Designing a minibinder against an archaeal RNase H domain

The target is an archaeal RNase H type-1 domain-containing protein, possibly just one domain of it, with this sequence: MSDRLPPSLLLYFDASVRYGEDNATPTSAAVGFVVEDGTETIIEGSLPVRTFVSSAHLEYRALLESVQAVAGLNGRIASLHVHGDADAVIDAVDPTTDATPGDRIMRQRVAAIRAAVEEIPTVTYRAVGRGRNERAHALAQSGHATE

Its site includes the stretch around Pro26 and Thr27, a loop running from Arg50 through Phe52 and Val53, and Asp103 with the helix that follows, where hydrophobic Ile105 sits among Arg104, Arg107 and Arg109.

The binder has 71 residues and starts as: SDFWVEDLAEELQDALKEKAEELGVPEKDYYKARAKINKAMDAIDKEELKEETAKEIGKKVLEKIYEELSQ

Here is the predicted structure of the unmutated complex.
């Protein structure tokens, strides 16, 4: 009767911050992500972030936005394989590590990320080099507001 | 929505943006002032201060910024 298998999805995420002439004052922030089913792209996200407290928090925001987009898909998902170049975020959300974020926003975002994927039977997290995260990086860069 | 610290940051940034426009503040100075708000909110978040204390701190930070921008 059911002849469709639930998909196994790949997720890539990244964040982007632009700075002013002093290379220290942020002027714009954005996040980007892509979700693939095999070779087929099923989600692309590219959006500005108007308010952020620090660039570290933005990396967690990028992952949260991406898993919330996945959680919004119809139907069951067999597995989600998360990739990013932010080692600290990957370690913090991966339940197989003991990394614990030190501030309230980061802890709340880790909890929200885990809640968003809790109904997916298999979720994995892997830090990847920037060359393996190029699409998510490009989506984050294109997410900055032009005004 | 998500977190009250970020909601407070948005409120303070919106107020700053309106004031900066009223005063004709150059864009460079606006971004520097906004970064001061973000730095204060980051400290509030890390120290896990109560929301009412955070609102008082945010108001004082904004008042100091207004004084600096008016010079």
């Amino acid at each position: 009767m059911s002849d469709r298998l639930p998909p196994s999805l790949l997720l890539y995420f990244d964040a982007s911050v632009r700075y002013g002439e002093d290379n220290a004052t942020p002027t714009s922030a954005a996040v980007g992500f892509v979700v693939e089913d095999g070779t087929e792209t099923i989600i692309e996200g590219s959006l500005p972030v108007r308010t952020f407290v620090s660039s570290a928090h933005l990396e967690y925001r990028a992952l949260l936005e991406s898993v919330q987009a996945v959680a919004g898909l119809n139907g069951r998902i067999a597995s989600l394989h998360v990739h990013g170049d932010a080692d600290a975020v990957i370690d913090a959300v991966d339940p197989t590590t003991d990394a614990t974020p030190g501030d309230r926003i980061m802890r709340q975002r880790v909890a929200a990320i885990r809640a968003a994927v809790e109904e997916i039977p298999t979720v994995t997290y892997r830090a990847v080099g920037r060359g393996r995260n190029e699409r998510a990086h490009a989506l984050a860069q294109s997410g900055h507001a032009t005004e | 929505s998500d977190f009250w610290v970020e909601d407070l940051a948005e409120e303070l940034q919106d107020a700053l943006k309106e004031k900066a426009e009223e005063l004709g503040v150059p864009e460079k100075d606006y971004y520097k002032a906004r970064a001061k708000i973000n730095k204060a909110m980051d400290a509030i978040d890390k120290e896990e201060l109560k929301e009412e204390t955070a609102k008082e701190i945010g108001k004082k930070v904004l008042e100091k910024i207004y004084e600096e921008l008016s010079q």

It meets the target mainly through helices 1 and 2 and nearby loops. Each design is made from the best so far, the current lead, and compared with it. All structures and outcomes here are computed predictions, not laboratory measurements.

We begin with K32L and M41T in helix 2, where Lys32 grazes the target's Asp22 and Thr25, and Met41 rests against its Val53. The binder is predicted to be looser than the starting design. No reliable pose emerges; shorter threonine may reach Val53 poorly, but either mutation could be responsible.

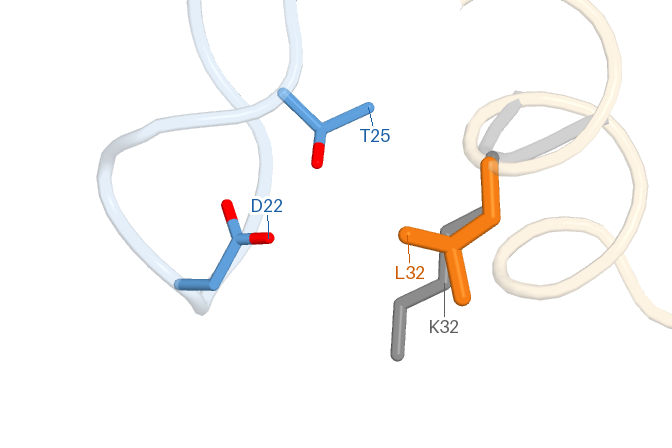
K32L beside target Asp22 and Thr25, with the old side chain gray, the new one orange and target residues blue. These views use one predicted model apiece and draw its polar contacts as dashes; some don't hold up in repeat predictions, and the text doesn't count them.

Next come N38Y and D45N, also in helix 2. Asn38 hydrogen-bonds to the backbone of target Phe52, while Asp45 lies against target Asp103, Arg104 and Ile105, bonding to the last one's backbone. The binder is now predicted to bind more readily, and this design becomes the current lead. Tyr38 packs against Phe52, Asn45 hydrogen-bonds to Asp103, and binder Gln13 gains a bond to target Thr51. Aromatic packing and relief of repulsion between two aspartates may both contribute.

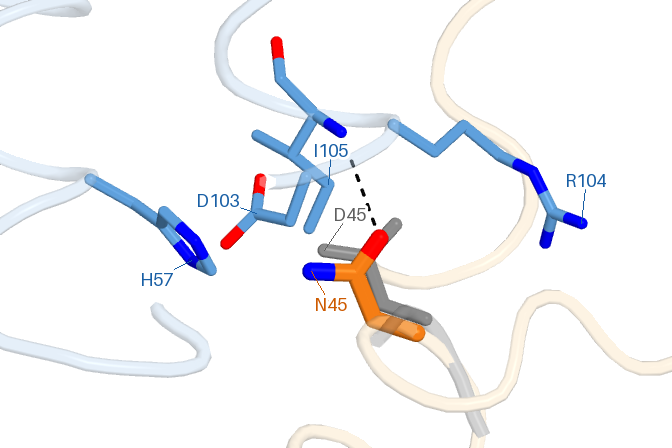
D45N with target His57, Asp103, Arg104 and Ile105.

E10M and K46N alter two salt bridges. Glu10 in helix 1 pairs with target Arg50 and touches Thr51, and Lys46 in helix 2 pairs with target Asp103. The mutations render the binder less potent in predicted binding. Met10 keeps only Thr51, Asn46 hardly reaches Asp103, and binder Met41 leaves target Val53. We cannot tell which loss matters.

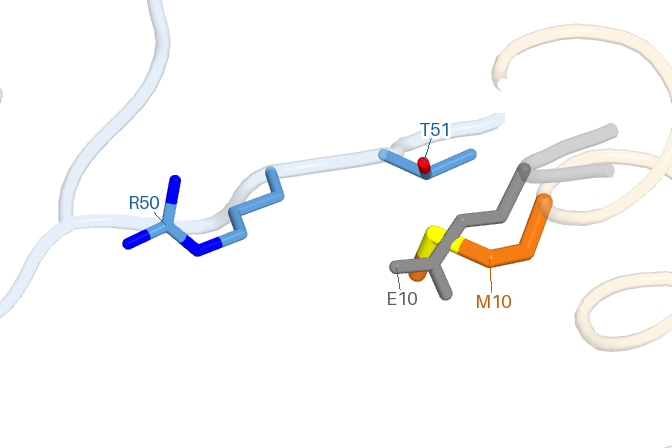
E10M with target Arg50 and Thr51.

Consider Q13Y with A35I. Gln13 in helix 1 hydrogen-bonds to the target's Thr51 and Arg50 backbone, and Ala35 in helix 2 brushes its Thr25 and Pro26. The pair is expected to weaken the complex greatly. Without a dependable pose, we can only suspect lost hydrogen bonds or crowding by the larger side chains.

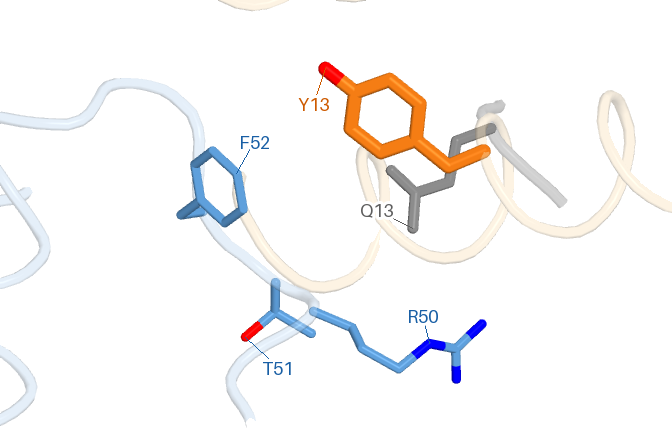
Q13Y with target Arg50, Thr51 and Phe52.

E10L changes only the glutamate that contacts target Arg50 and Thr51. Built from the current lead, this variant is predicted to be neither stronger nor weaker, and is not kept. Leu10 lies against both residues, although binder Met41 loses target Val53. The salt bridge seems dispensable, perhaps because binder Asp14 also pairs with Arg50.

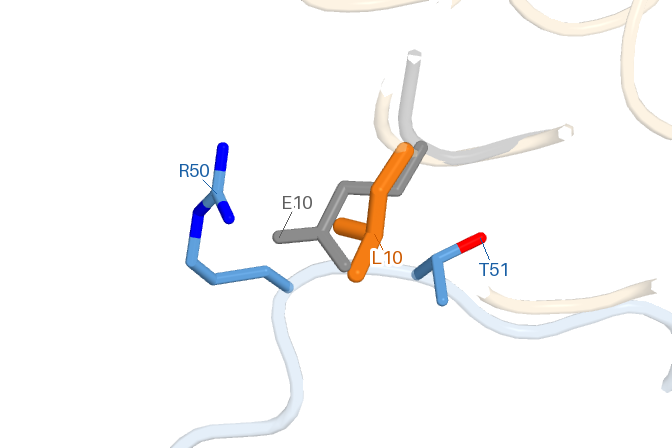
E10L with target Arg50 and Thr51.

N45E replaces the asparagine that bonds to the target's Asp103 and Ile105 backbone. The binder is predicted to be far looser. Glu45 gains a salt bridge to target Arg104 but puts negative charge beside Asp103, which loses its bridge to binder Lys46. Binder Arg34 also loses its bond to target Pro26. Repulsion and extra length plausibly outweigh the new attraction.

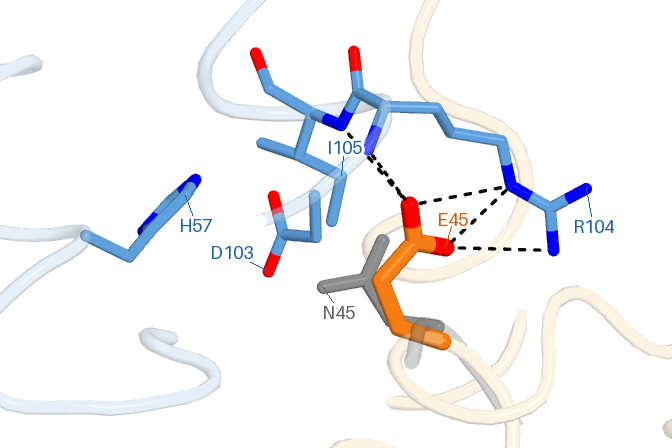
N45E with target His57, Asp103, Arg104 and Ile105.

F3E and E48Q fall in the binder's loops. Phe3 touches target Leu64, Gln108 and Arg109, while Glu48 pairs with target Arg107 and bonds through its own backbone to target Arg104. As modelled, the design binds much less readily. Glu3 makes only a backbone bond to Gln108, and Gln48 scarcely meets the target. Binder Glu10, Met41 and Lys46 also lose contacts, suggesting a wider disturbance that we cannot assign to either mutation.

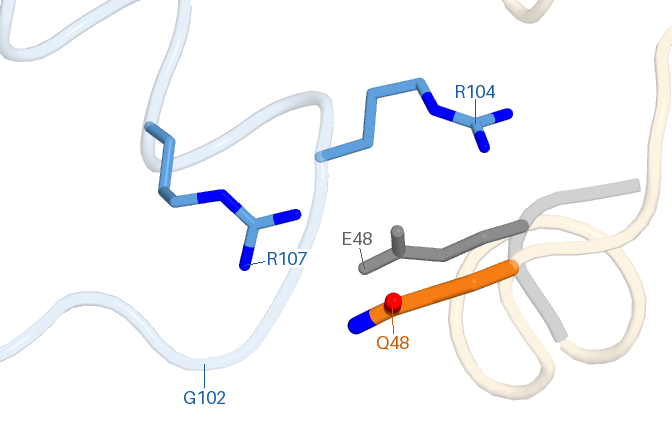
E48Q with target Gly102, Arg104 and Arg107.

E6K reverses a charge in helix 1, where Glu6 leans on target Ile105 and forms a salt bridge with target Arg109. This renders the binder far less potent in predicted binding. Its placement is uncertain, but lysine would probably be repelled by the arginine that attracts glutamate.

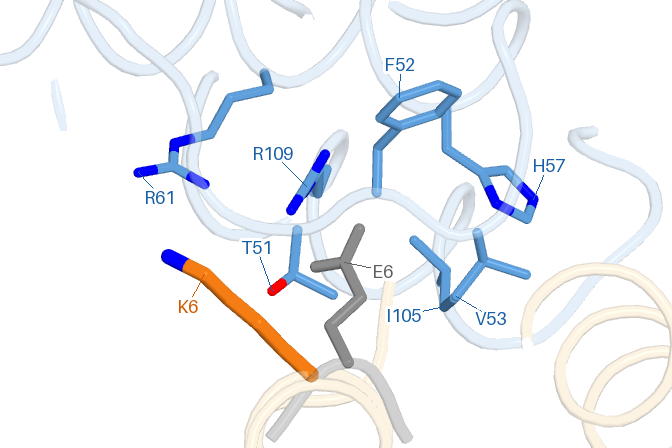
E6K laid onto the earlier pose, near target Val53, Arg61, Ile105 and Arg109.

R34D and K46Y replace two basic residues in helix 2. Arg34 hydrogen-bonds to the backbone of target Pro26 and Thr27, and Lys46 pairs with target Asp103. The mutations are expected to weaken the complex severely, and no trustworthy pose results. Aspartate cannot donate hydrogen bonds as arginine does, which may be part of the cause.

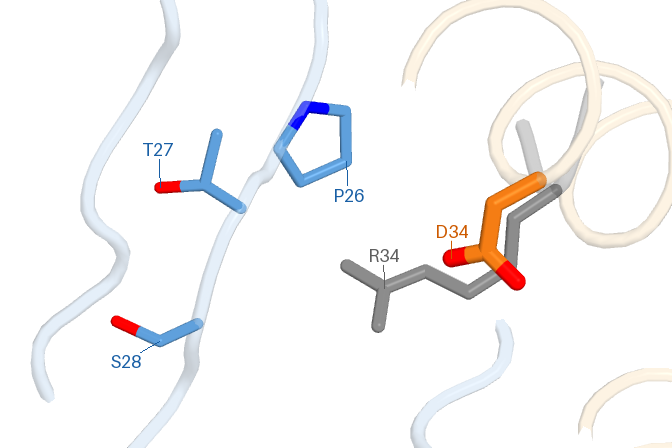
R34D laid onto the earlier pose, near target Pro26, Thr27 and Ser28.

Now take E10Q with Y31Q. Glu10 contacts target Arg50 and Thr51, and Tyr31 in helix 2 covers target Thr27. This variant is predicted to be much the weaker binder. Gln10 retains Thr51, but Gln31 only skims Thr27. Although binder Tyr38 gains packing, binder Gln13 and Arg34 lose hydrogen bonds, so the helices may be seated differently.

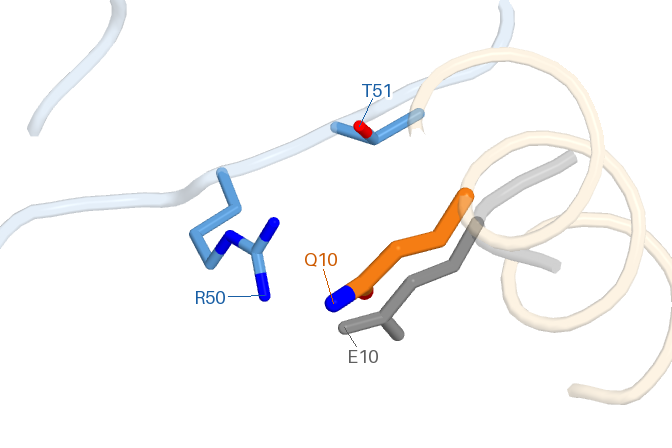
E10Q with target Arg50 and Thr51.

F3W enlarges the loop ring that lies against target Leu64, Gln108 and Arg109. Predicted binding is on par with the current lead, which stays. Trp3 trades Leu64 for target Ala112 and keeps the other contacts, so the added bulk apparently buys nothing.

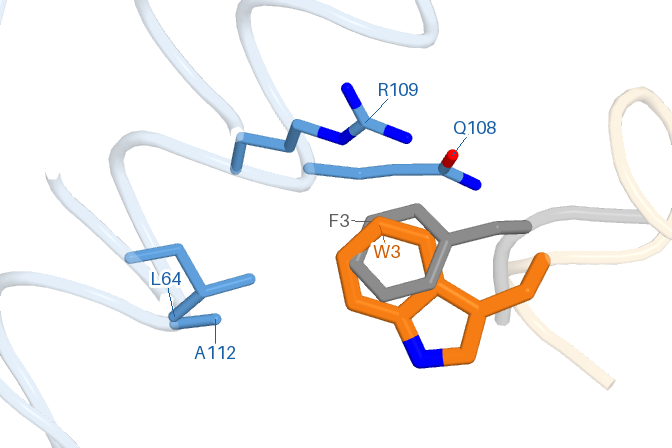
F3W with target Leu64, Gln108, Arg109 and Ala112.

Another design combines D2S with Y31Q. Loop residue Asp2 bonds through its backbone to target Gln108, and Tyr31 rests on target Thr27. The binder is now expected to bind far less readily. Ser2 keeps the backbone bond, but Gln31 again hardly reaches Thr27, and binder Gln13 again loses its hydrogen bonds. The repetition points toward Y31Q, though neither design isolates it.

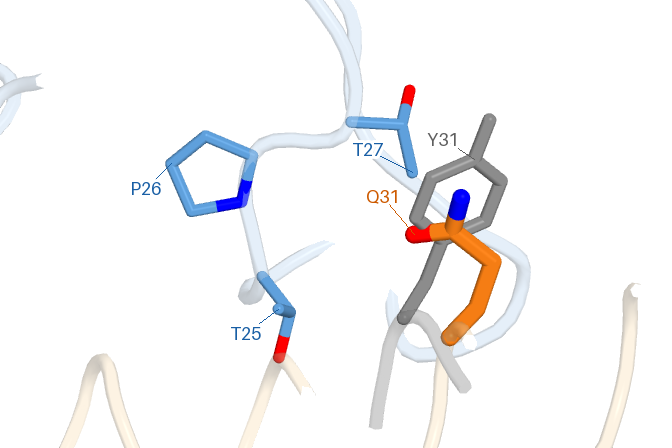
Y31Q with target Thr25, Pro26 and Thr27.

E6A trims the glutamate that meets target Ile105 and Arg109 to a methyl group. It renders the binder much less potent in computed binding. Ala6 makes no lasting contact, and binder Glu10, Met41 and Lys46 lose interactions too. This position seems to need a side chain long enough to reach the target.

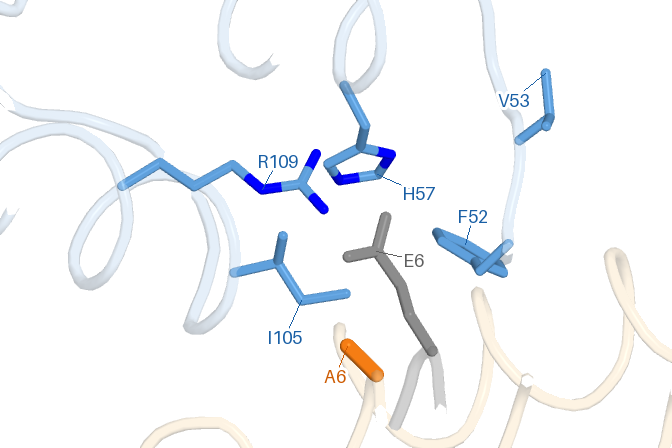
E6A with target Val53, Ile105 and Arg109.

N45Y and E48W put aromatic rings where Asn45 engages target Asp103 and Ile105, and Glu48 engages target Arg104 and Arg107. Together they are expected to weaken the complex greatly. The binder cannot be placed with confidence, so crowding and lost polar contacts remain conjectures.

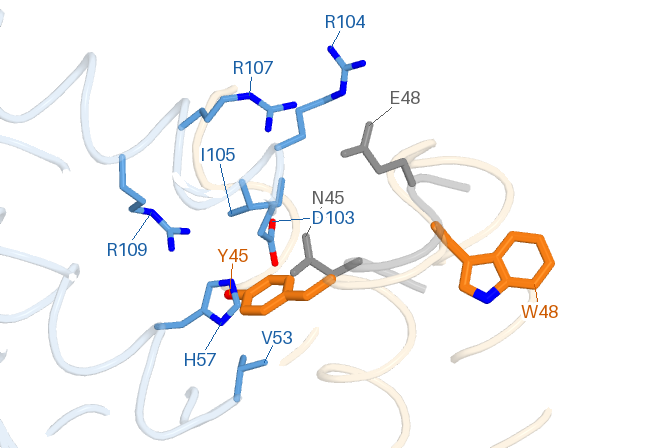
N45Y and E48W with target Asp103, Arg104, Ile105 and Arg107.

E10Q returns alongside I44A. Glu10 meets target Arg50 and Thr51, whereas Ile44 in helix 2 has no stable contact with the target. The variant is modelled as neither stronger nor weaker, and is set aside. Gln10 hydrogen-bonds to Thr51, and Ala44 stays out of contact. This tolerance adds to the suspicion that Y31Q drives the loss in the earlier E10Q design.

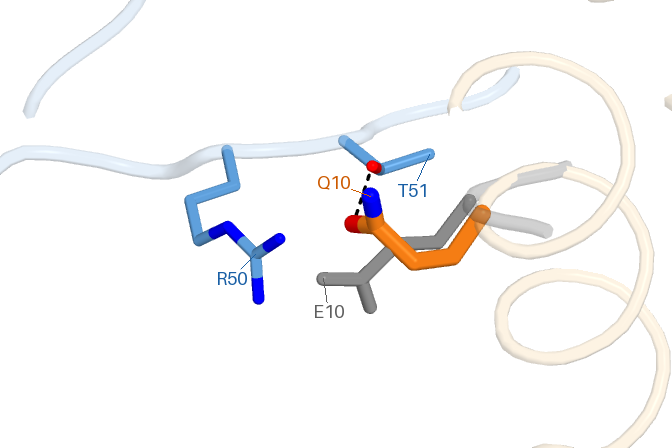
E10Q with target Arg50 and Thr51.

E6L and D42N remove two negative charges. Glu6 contacts target Ile105 and Arg109, while Asp42 in helix 2 touches target Val53 and sits near its Asp103. The binder is predicted to bind more readily, and both mutations join the current lead. Leu6 spans Val53 and Ile105, and Asn42 keeps Val53. Binder Tyr38 also reaches Val53, while binder Val5 leaves Ile105. Hydrophobic packing may repay the lost salt bridge, and the amide may ease repulsion from Asp103, but their shares are unknown.

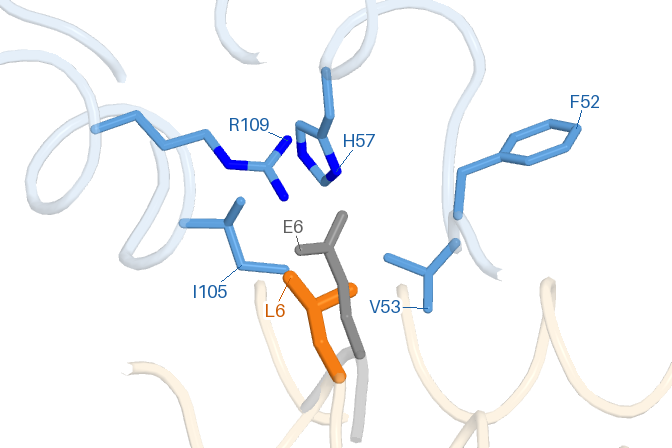
E6L with target Val53, Ile105 and Arg109.

Y38N restores the starting residue where Tyr38 now lies against the target's Phe52 and Val53 and bonds to its Arg50 backbone. This renders the binder far less potent in predicted binding. Asn38 makes only glancing contact, binder Leu6 loses Val53, and binder Gln13 loses its hydrogen bonds. The single mutation isolates the value of tyrosine, which probably steadies its neighbours on this target loop.

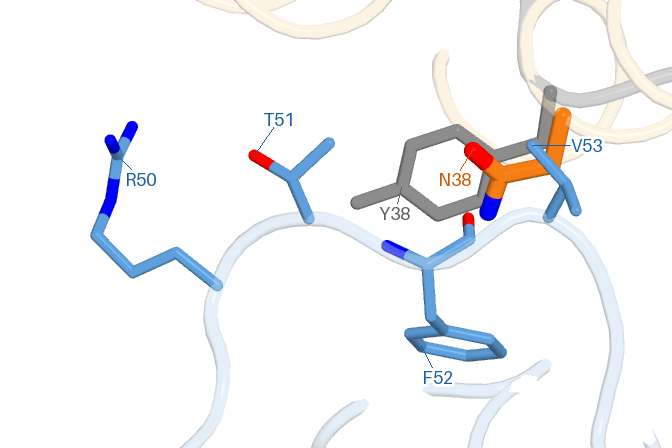
Y38N with target Arg50, Thr51, Phe52 and Val53.

F3S removes the loop ring, which in the current lead rests only on target Gln108. It is expected to strengthen the complex, and is carried forward. Ser3 merely brushes target Ile105 and Gln108, but binder Asp2 gains a salt bridge to target Arg109, and binder Trp4 settles against target Arg104. The small residue may let its neighbours reach these partners.

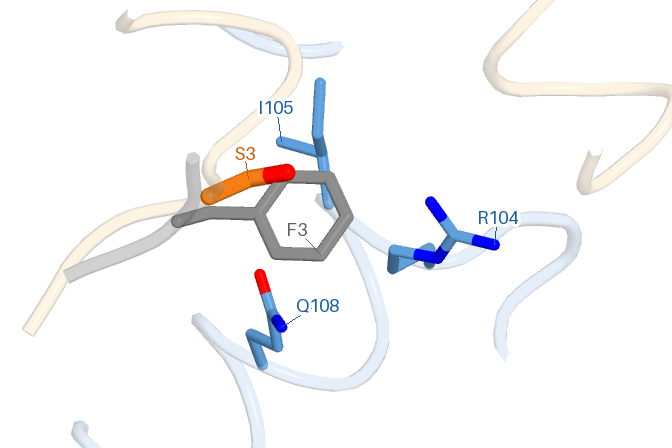
F3S with target Arg104, Ile105 and Gln108.

The best design overall carries F3S, E6L, N38Y, D42N and D45N. It is predicted to bind far better than the start, with a confidently modelled interface. Its sequence is: SDSWVLDLAEELQDALKEKAEELGVPEKDYYKARAKIYKAMNAINKEELKEETAKEIGKKVLEKIYEELSQ

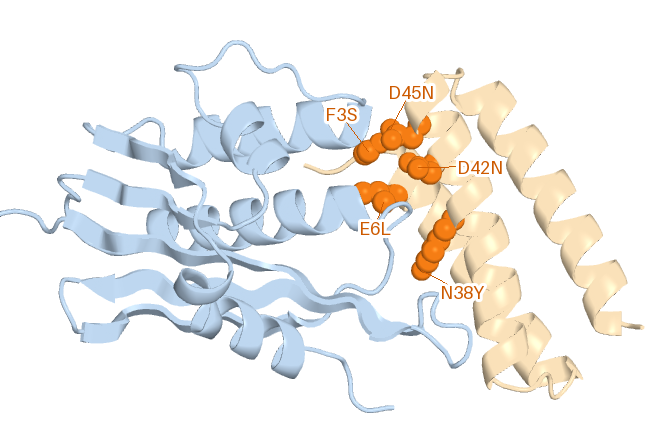
The final complex, with the target pale blue, the binder pale orange and side chains that differ from the start as orange spheres.

The predictions favor a binder that covers the target's Phe52, Val53 and Ile105 with tyrosine at position 38 and hydrophobic side chains at 6 and 41. Near target Asp103, they favor neutral amides at 42 and 45, though each arrives with another mutation. Around this center, the favored binder keeps Gln13 and Arg34 for hydrogen bonds, Tyr31 against target Thr27, and acids at 2, 14 and 48 facing target arginines. Small serine suits position 3, while position 10 tolerates leucine or glutamine.

The predictions argue against lysine or alanine at binder position 6, glutamate at 45 and asparagine at 38. Less certainly, because the mutations come in pairs, they also discourage removing the ring at 31, reversing the charge at 34, and placing bulky aromatics at 13, 45 or 48.